# Trying mutations in a nanobody against a restriction endonuclease

The surface covered by this nanobody (VHH) was a patchwork of helices and loops on a restriction endonuclease from Oxalobacteraceae. Tryptophans and aliphatic side chains made much of it hydrophobic, while arginines and a lysine added positive charge.

The target sequence, possibly one domain of the enzyme: MSLKKLRQLRRQAFEKQNHLCYYCKLPMWEQDQQQFARGQGVPARLVKYGRCTAEHLVARKDGGRDLPENIVAACLWCNASRHRGRQHCAPDPTAYKTRVSQLVGQGIWHPVIASKLARALT

The starting nanobody: DVQLQASGGGSVQAGGSLRLSCVASQNISDFPYMGWYRQVPGSQRERVALIFDDDTLYAGSVEGRFTISRDNAKNSIYLQMNNLKPEDSAVYYCRALDLNDYWGQGTQVTVSS

Co-folded model of the target and the binder:
């Protein structure tokens, strides 16, 4: 499948998810990172972690295909973190979503949340 | 299953420096979230410094004085603490977080006037 088709699937998921990350439920951006940074109060050096990406629920290396049922919109941080490590399959997407939700609720996990809490605790 | 061994604490006069080390029992590249926390008796642990890939965050009280770093080859993170102040005295803990939450045993830092 072409890069153009994958971007379409990502865009469809992004809209279906109301511009929120599939895992952490934080807002994402597609094109205007400066507007996002200003609107969300995110430091410029961390805005990249909110970029909308195409997330394969079943990773390509595990046989996942570029189909609507396998593509969700996830922020760069959650996507990259789920697929971290060289030798292990990505965590089950449902278990990952549940755990990320718990960690975000505790004010940790996402660099954007951590940056806000670190400054507030001075 | 994952073990974190913190070291490098000690006693130092105000204005001095210390370097803390935390060695993990597995590849630290597997952890998206690592950091240093500290705790004084009677208080909650507070975040001191965090590292996410190439990005770092610091508590306002230590910014400019402390530097967190990572050495993947040695499975270690470090905390270089410069211009130490008495209020930096605490037990320092390293933390690694993936889907599980791992803490080191802590190392005592004591800064005298």
């Amino acid at each position: 499948m072409s890069l153009k088709k994958l971007r379409q699937l990502r865009r469809q998921a992004f809209e279906k998810q109301n511009h929120l990350c599939y895992y952490c439920k934080l807002p994402m951006w597609e094109q205007d990172q400066q507007q996002f940074a200003r609107g969300q109060g995110v430091p410029a050096r961390l805005v990249k972690y909110g970029r909308c990406t195409a997330e394969h629920l079943v990773a390509r290396k595990d046989g996942g295909r570029d189909l609507p049922e396998n593509i969700v919109a996830a922020c760069l941080w959650c996507n990259a973190s789920r697929h971290r490590g060289r030798q292990h399959c990505a965590p089950d997407p449902t278990a990952y979503k549940t755990r990320v939700s718990q960690l975000v609720g505790q004010g940790i996990w996402h660099p954007v949340i951590a940056s806000k809490l670190a400054r507030a605790l001075t | 299953d994952v073990q974190l061994q913190a070291s490098g604490g000690g006693s130092v006069q105000a204005g001095g420096s210390l370097r803390l080390s935390c060695v993990a029992s597995q590849n630290i590249s597997d952890f998206p979230y690592m950091g240093w926390y500290r705790q004084v008796p009677g208080s909650q642990r507070e975040r001191v410094a965090l590292i996410f890939d190439d990005d770092t965050l610091y508590a306002g009280s230590v910014e400019g004085r402390f530097t967190i770093s990572r050495d993947n080859a040695k499975n270690s993170i470090y905390l270089q603490m410069n211009n130490l102040k008495p209020e930096d005295s605490a037990v320092y803990y390293c933390r690694a977080l993936d889907l599980n939450d791992y803490w080191g045993q802590g190392t005592q830092v004591t800064v005298s006037s």

All structures and outcomes here were predicted by a model, and none was measured. Residues are numbered sequentially along each chain, not by an antibody scheme. Each trial changed the binder and was compared with the reference, the best design up to that point.

## 1. D30Y

The binder's Asp30, in CDR1, only grazed target Arg84 and Gly85. With tyrosine there, the prediction was about level with the reference, and the mutation was dropped. The ring rested against target Gly85 and Arg86, but added contact at this edge apparently counted for little.

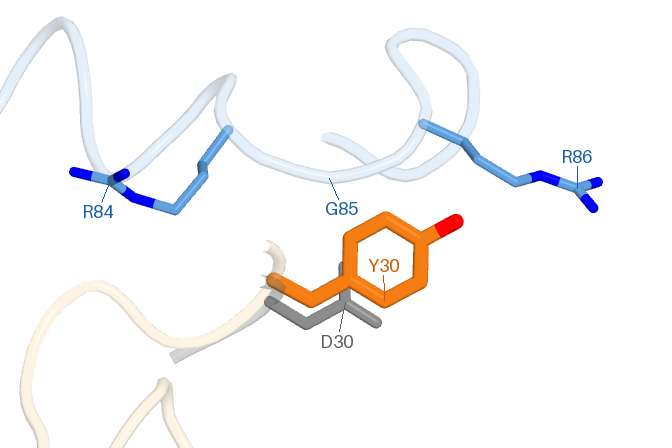
D30Y near target Arg84, Gly85 and Arg86, with the old side chain in gray, the new one in orange and target residues in blue. Dashes in these pictures mark polar contacts in a single prediction; the description keeps to bonds found in a majority of the models.

## 2. Y33V

Tyr33 in the binder's CDR1 lay against target Ile108 and Trp109. Valine came out far ahead in the prediction, and this design became the reference. Val33 kept both partners, and binder Phe52 gained contact with target Ala114. A compact hydrophobic side chain may have let the surfaces settle together better than the bulky ring did.

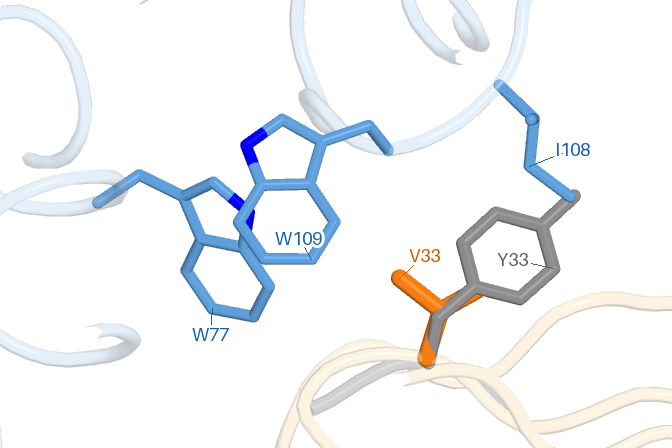
Y33V with target Trp77, Ile108 and Trp109.

## 3. D101Y

Asp101, in the binder's CDR3, made only slight contact with target Arg99. Tyrosine made the modelled interaction much weaker. It reached target Leu103 and Ile108 and hydrogen-bonded to Gln106, but binder Val33 lost target Ile108 and Trp109. The new contacts probably came at the expense of more valuable ones.

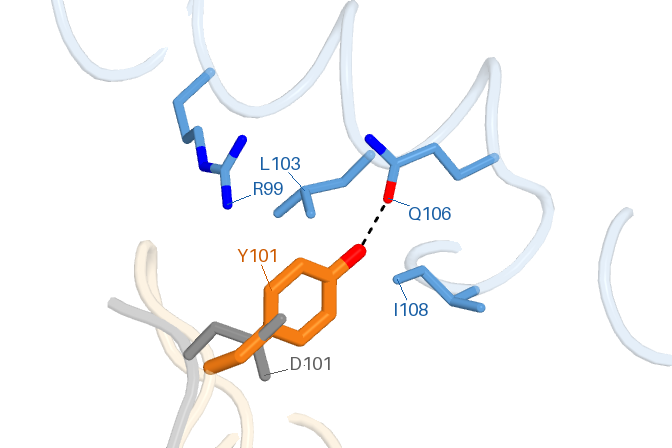
D101Y with target Arg99, Leu103, Gln106 and Ile108.

## 4. D101N

The same binder aspartate, at the fringe of target Arg99, became its neutral amide. The prediction hardly moved, and Asp101 stayed. Asparagine brushed that arginine just as lightly, suggesting that the negative charge contributed little.

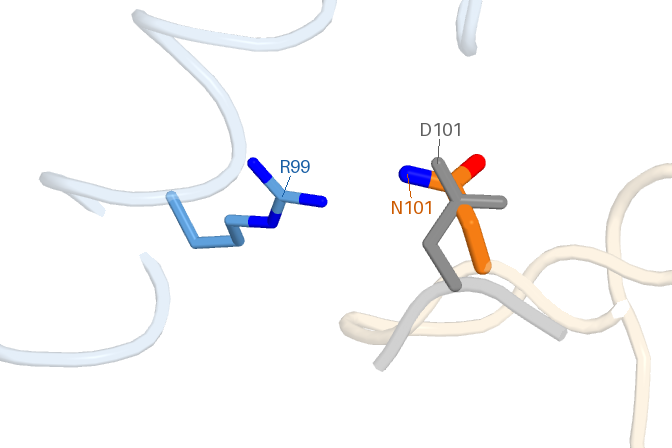
D101N beside target Arg99.

## 5. D101Q

Glutamine, a longer amide, next replaced binder Asp101 and its marginal contact with target Arg99. This design fell behind in the prediction. Gln101 hydrogen-bonded to target Gln106, while binder Val33 again lost target Ile108 and Trp109, and binder Arg47 lost a hydrogen bond to the target's Gly107 backbone. Side chains long enough to reach Gln106 seemed to disturb the neighboring fit.

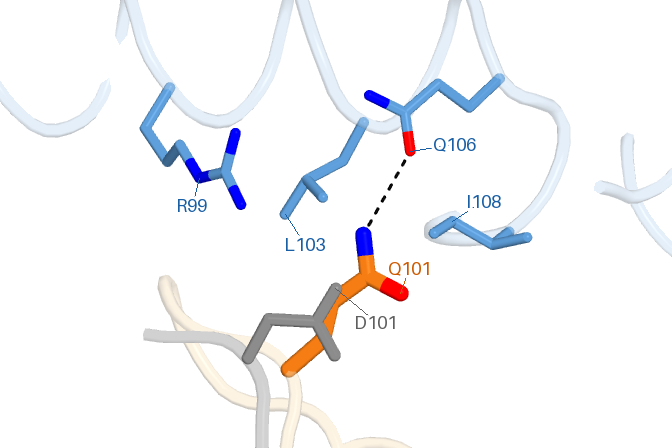
D101Q with target Arg99, Leu103, Gln106 and Ile108.

## 6. D53V

In CDR2, binder Asp53 touched target Trp77 and formed a salt bridge with Arg84. The modelled interaction got weaker with valine. The tryptophan contact survived, so the loss of the charge pair was the likely cost.

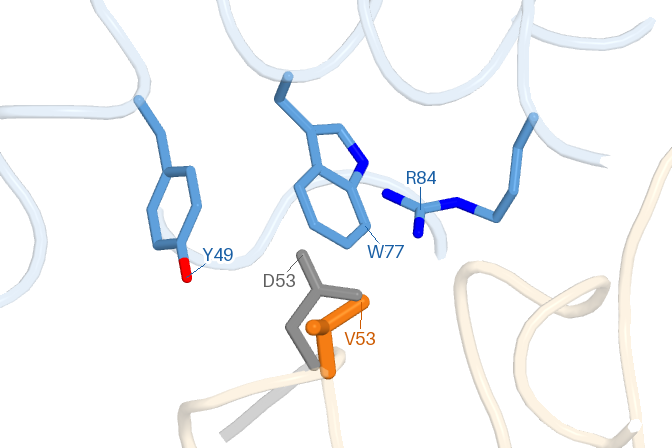
D53V with target Tyr49, Trp77 and Arg84.

## 7. P32L

Pro32 of the binder's CDR1 nestled among target Trp77, Ser81, Arg84 and Trp109. Leucine finished far behind the reference in the prediction. It met the same residues, but binder Val33 lost target Trp109, and new contacts from binder Arg95 and Leu99 did not compensate. Proline's compact ring, which restrains the backbone, may have held the loop in a fitting shape.

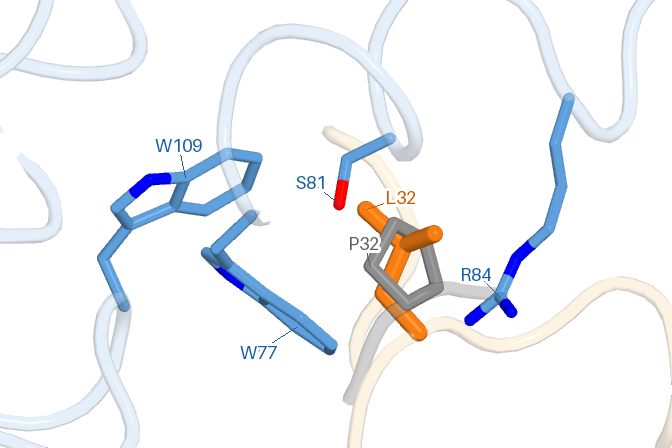
P32L among target Trp77, Ser81, Arg84 and Trp109.

## 8. D55E

The binder's Asp55, in CDR2, formed salt bridges with target Arg45 and Lys48, lay against Leu46 and Tyr49, and hydrogen-bonded to Tyr49. Glutamate weakened the modelled interaction. It kept the Arg45 bridge but lost the Lys48 bridge and the Tyr49 hydrogen bond, and binder Thr56 lost its backbone hydrogen bond to target Arg45. With the charge unchanged, the extra methylene probably misplaced the carboxylate.

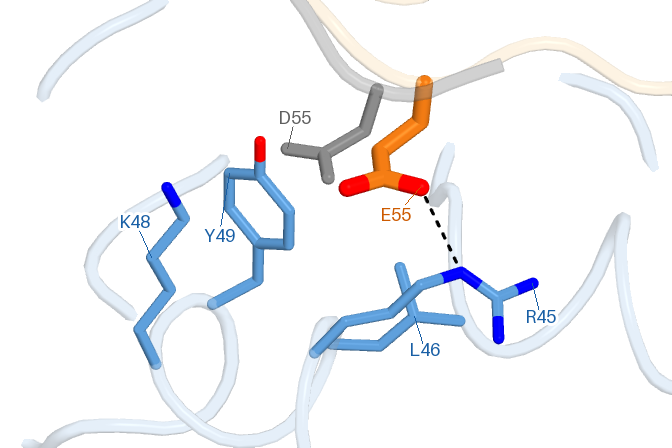
D55E with target Arg45, Leu46, Lys48 and Tyr49.

## 9. D98N

Asp98 in the binder's CDR3 skimmed target Arg99, Leu103 and Trp109. Asparagine came out ahead in the prediction, making Y33V/D98N the reference. Asn98 still only skimmed Leu103 and Trp109, so the contacts did not explain the gain. A neutral group may simply have been easier to accommodate near hydrophobic residues.

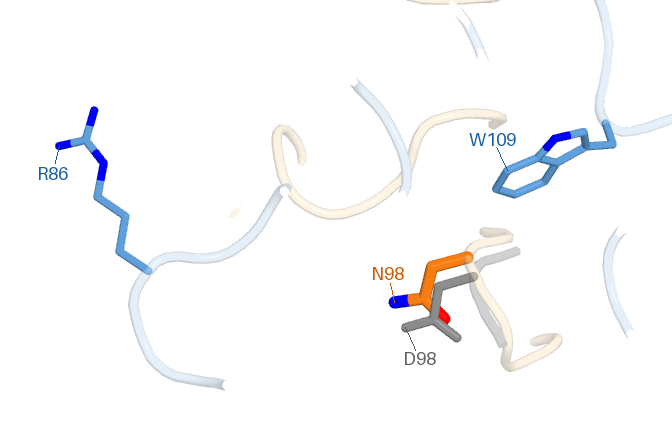
D98N with target Arg86 and Trp109.

## 10. P32L

Leucine again replaced binder Pro32, which sat among target Trp77, Ser81, Arg84 and Trp109, this time with Asn98 present in the binder. Once more the modelled interaction got much weaker. Leu32 kept those partners, but binder Val33 shifted from target Trp109 to Trp77, and binder Phe52 traded target Ala114 for Leu46 and Tyr49. The repeat supported the idea that proline helped position its neighbors.

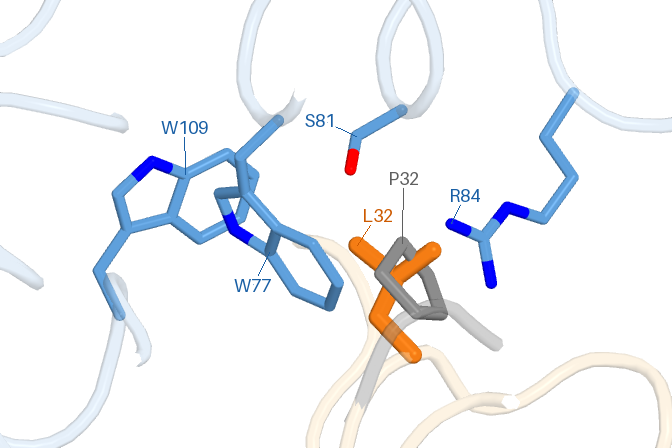
P32L with target Trp77, Ser81, Arg84 and Trp109.

## 11. S29D

Binder Ser29, in CDR1, was only marginally in contact with target Arg84. Aspartate left the prediction essentially unchanged and was not retained. It formed no salt bridge, probably because it lay too far out, and a new contact between binder Leu50 and target Ile108 brought no evident benefit.

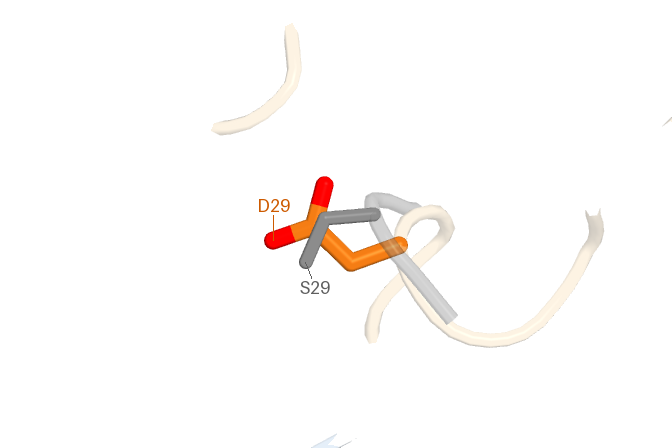
S29D, with no target residue close enough to be drawn.

## 12. F52M

Phe52 in the binder's CDR2 pressed against target Trp77, His110, Pro111 and Ala114. Methionine roughly tied with the reference in the prediction, so phenylalanine stayed. Met52 kept all these partners except His110, suggesting that hydrophobic bulk mattered more here than an aromatic ring.

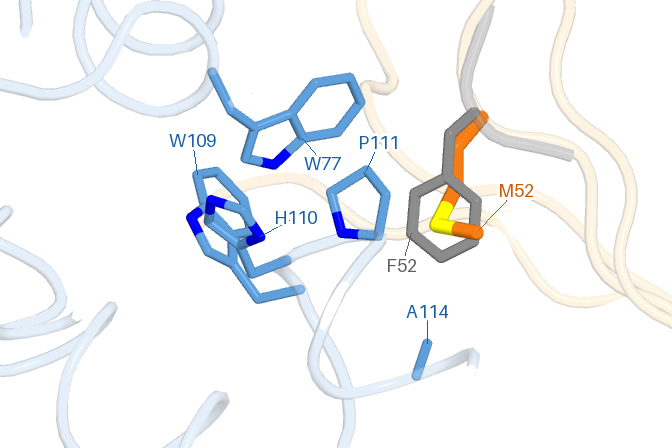
F52M with target Trp77, Trp109, His110, Pro111 and Ala114.

## 13. V33I

In the current reference, binder Val33 rested on target Trp109. Isoleucine, just one methylene larger, put the design far behind in the prediction. It kept Trp109 and also reached target Trp77. Since tyrosine had also trailed valine by a wide margin, this spot appeared to have a tight size limit.

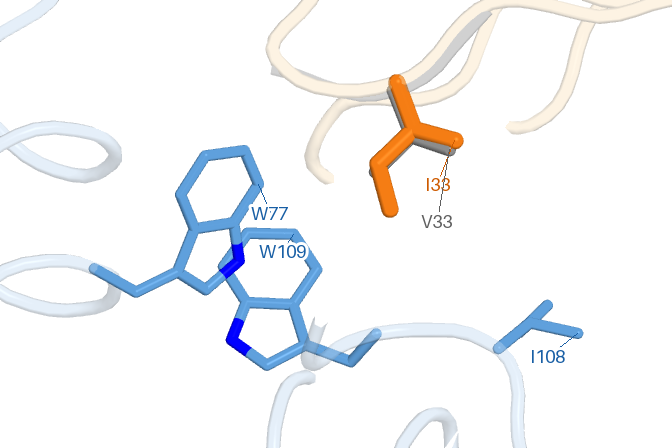
V33I with target Trp77, Ile108 and Trp109.

## 14. L99F

The binder's Leu99, in CDR3, lay against target Pro91, Tyr96 and Arg99, with a backbone hydrogen bond to that arginine. Phenylalanine gave a weaker modelled interaction. It preserved all of this and added target Ala95, so the contacts offered no clear explanation. The rigid ring may have fitted less comfortably than leucine.

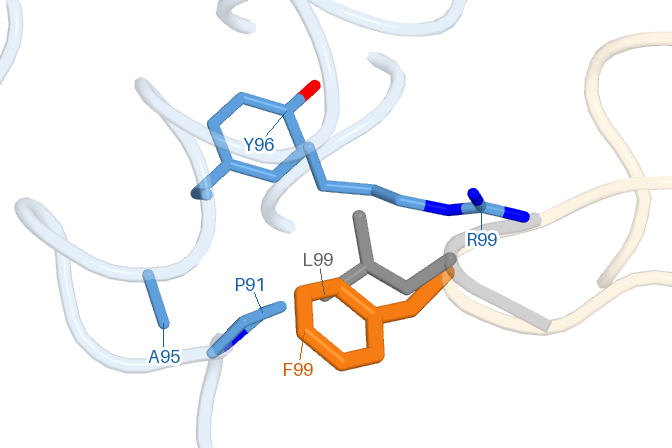
L99F with target Pro91, Ala95, Tyr96 and Arg99.

## 15. L57R

Leu57 of the binder's CDR2 covered target Ala114 and Ser115. With arginine, the modelled interaction got far weaker. Arg57 kept those contacts and hydrogen-bonded to the target's Pro111 backbone, but brought positive charge close to target Arg45. Binder Asp55 lost its salt bridge to target Lys48, and binder Thr56 its backbone hydrogen bond to target Arg45. Repulsion and extra length plausibly unsettled the loop.

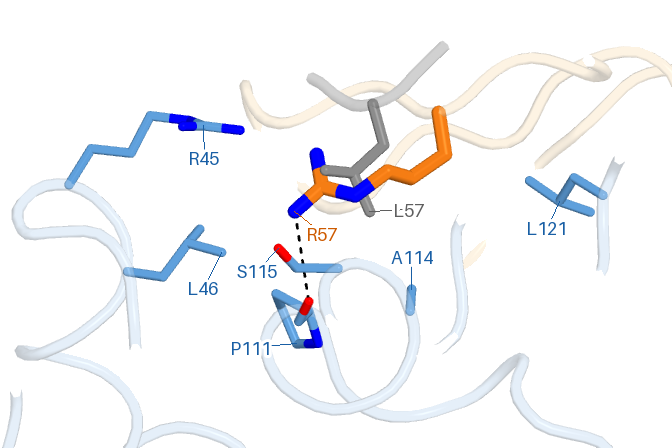
L57R with target Arg45, Leu46, Pro111, Ala114, Ser115 and Leu121.

## 16. L50Q

Binder Leu50, in CDR2, had only a glancing contact with target Ala114. Glutamine came out behind in the prediction. It lightly brushed target Ile108 and Ala114, while binder Arg47 lost its hydrogen bond to the target's Gly107 backbone. A polar amide was perhaps a poor match for these nonpolar neighbors.

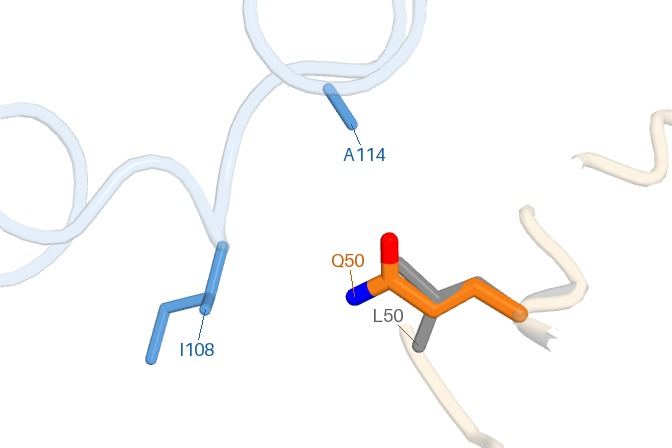
L50Q with target Ile108 and Ala114.

## 17. L57V

Binder Leu57, lying over target Ala114 and Ser115, was shortened to valine. The modelled interaction got stronger, and the mutation joined the reference. Val57 had the same partners, so the contacts alone did not account for the gain. A compact, uncharged side chain may have sat against this helix better than leucine or arginine.

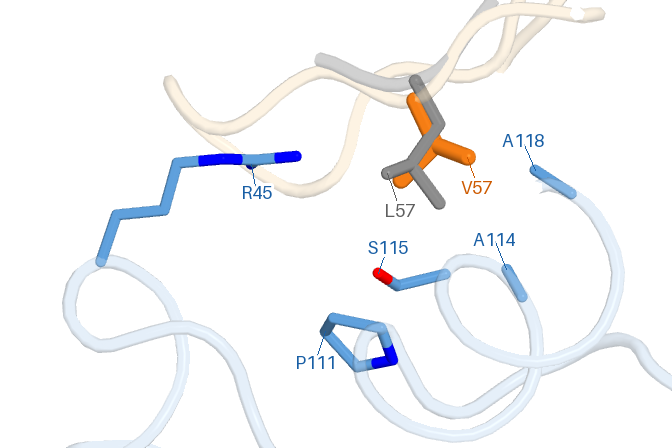
L57V with target Arg45, Pro111, Ala114, Ser115 and Ala118.

## The resulting design

The best design overall was Y33V/D98N/L57V. It came out far ahead of the starting nanobody in the prediction, and its interface was modelled with confidence.

Its sequence: DVQLQASGGGSVQAGGSLRLSCVASQNISDFPVMGWYRQVPGSQRERVALIFDDDTVYAGSVEGRFTISRDNAKNSIYLQMNNLKPEDSAVYYCRALNLNDYWGQGTQVTVSS

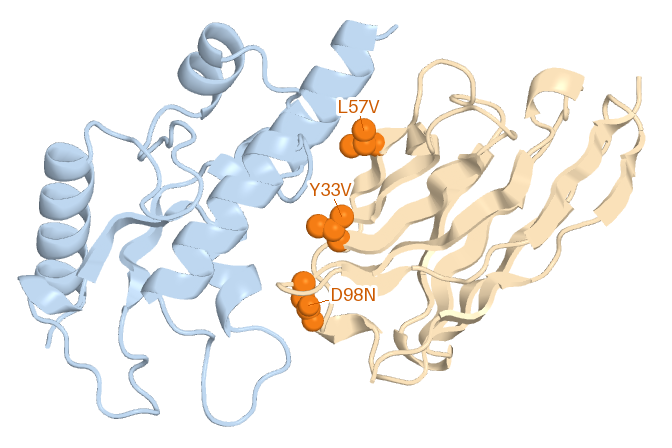
The whole final complex, with the target in pale blue, the binder in pale orange and side chains that differ from the start as orange spheres.

## What this target wants from a binder

The predictions favored compact hydrophobic side chains: binder Pro32 by target Trp77 and Trp109, binder Val33 on target Ile108 and Trp109, and binder Val57 on target Ala114 and Ser115. Binder position 52 accepted phenylalanine or methionine against target Trp77 and Pro111. Leucine was preferred to glutamine at binder position 50 and to phenylalanine at 99, while the untested binder Leu97 covered target Leu103 and Ile108.

For charge pairs, the predictions favored binder Asp53 facing target Arg84, and the short binder Asp55 facing target Lys48 and Tyr49. Neutral asparagine was preferred at binder position 98, and the changes tried at 29 and 30 made little difference.

The predictions argued against enlarging binder positions 32, 33, 55, 99 or 101, and against placing arginine near target Arg45. Extra contacts were a poor guide, since every mutation carried forward had kept or reduced the size of its side chain.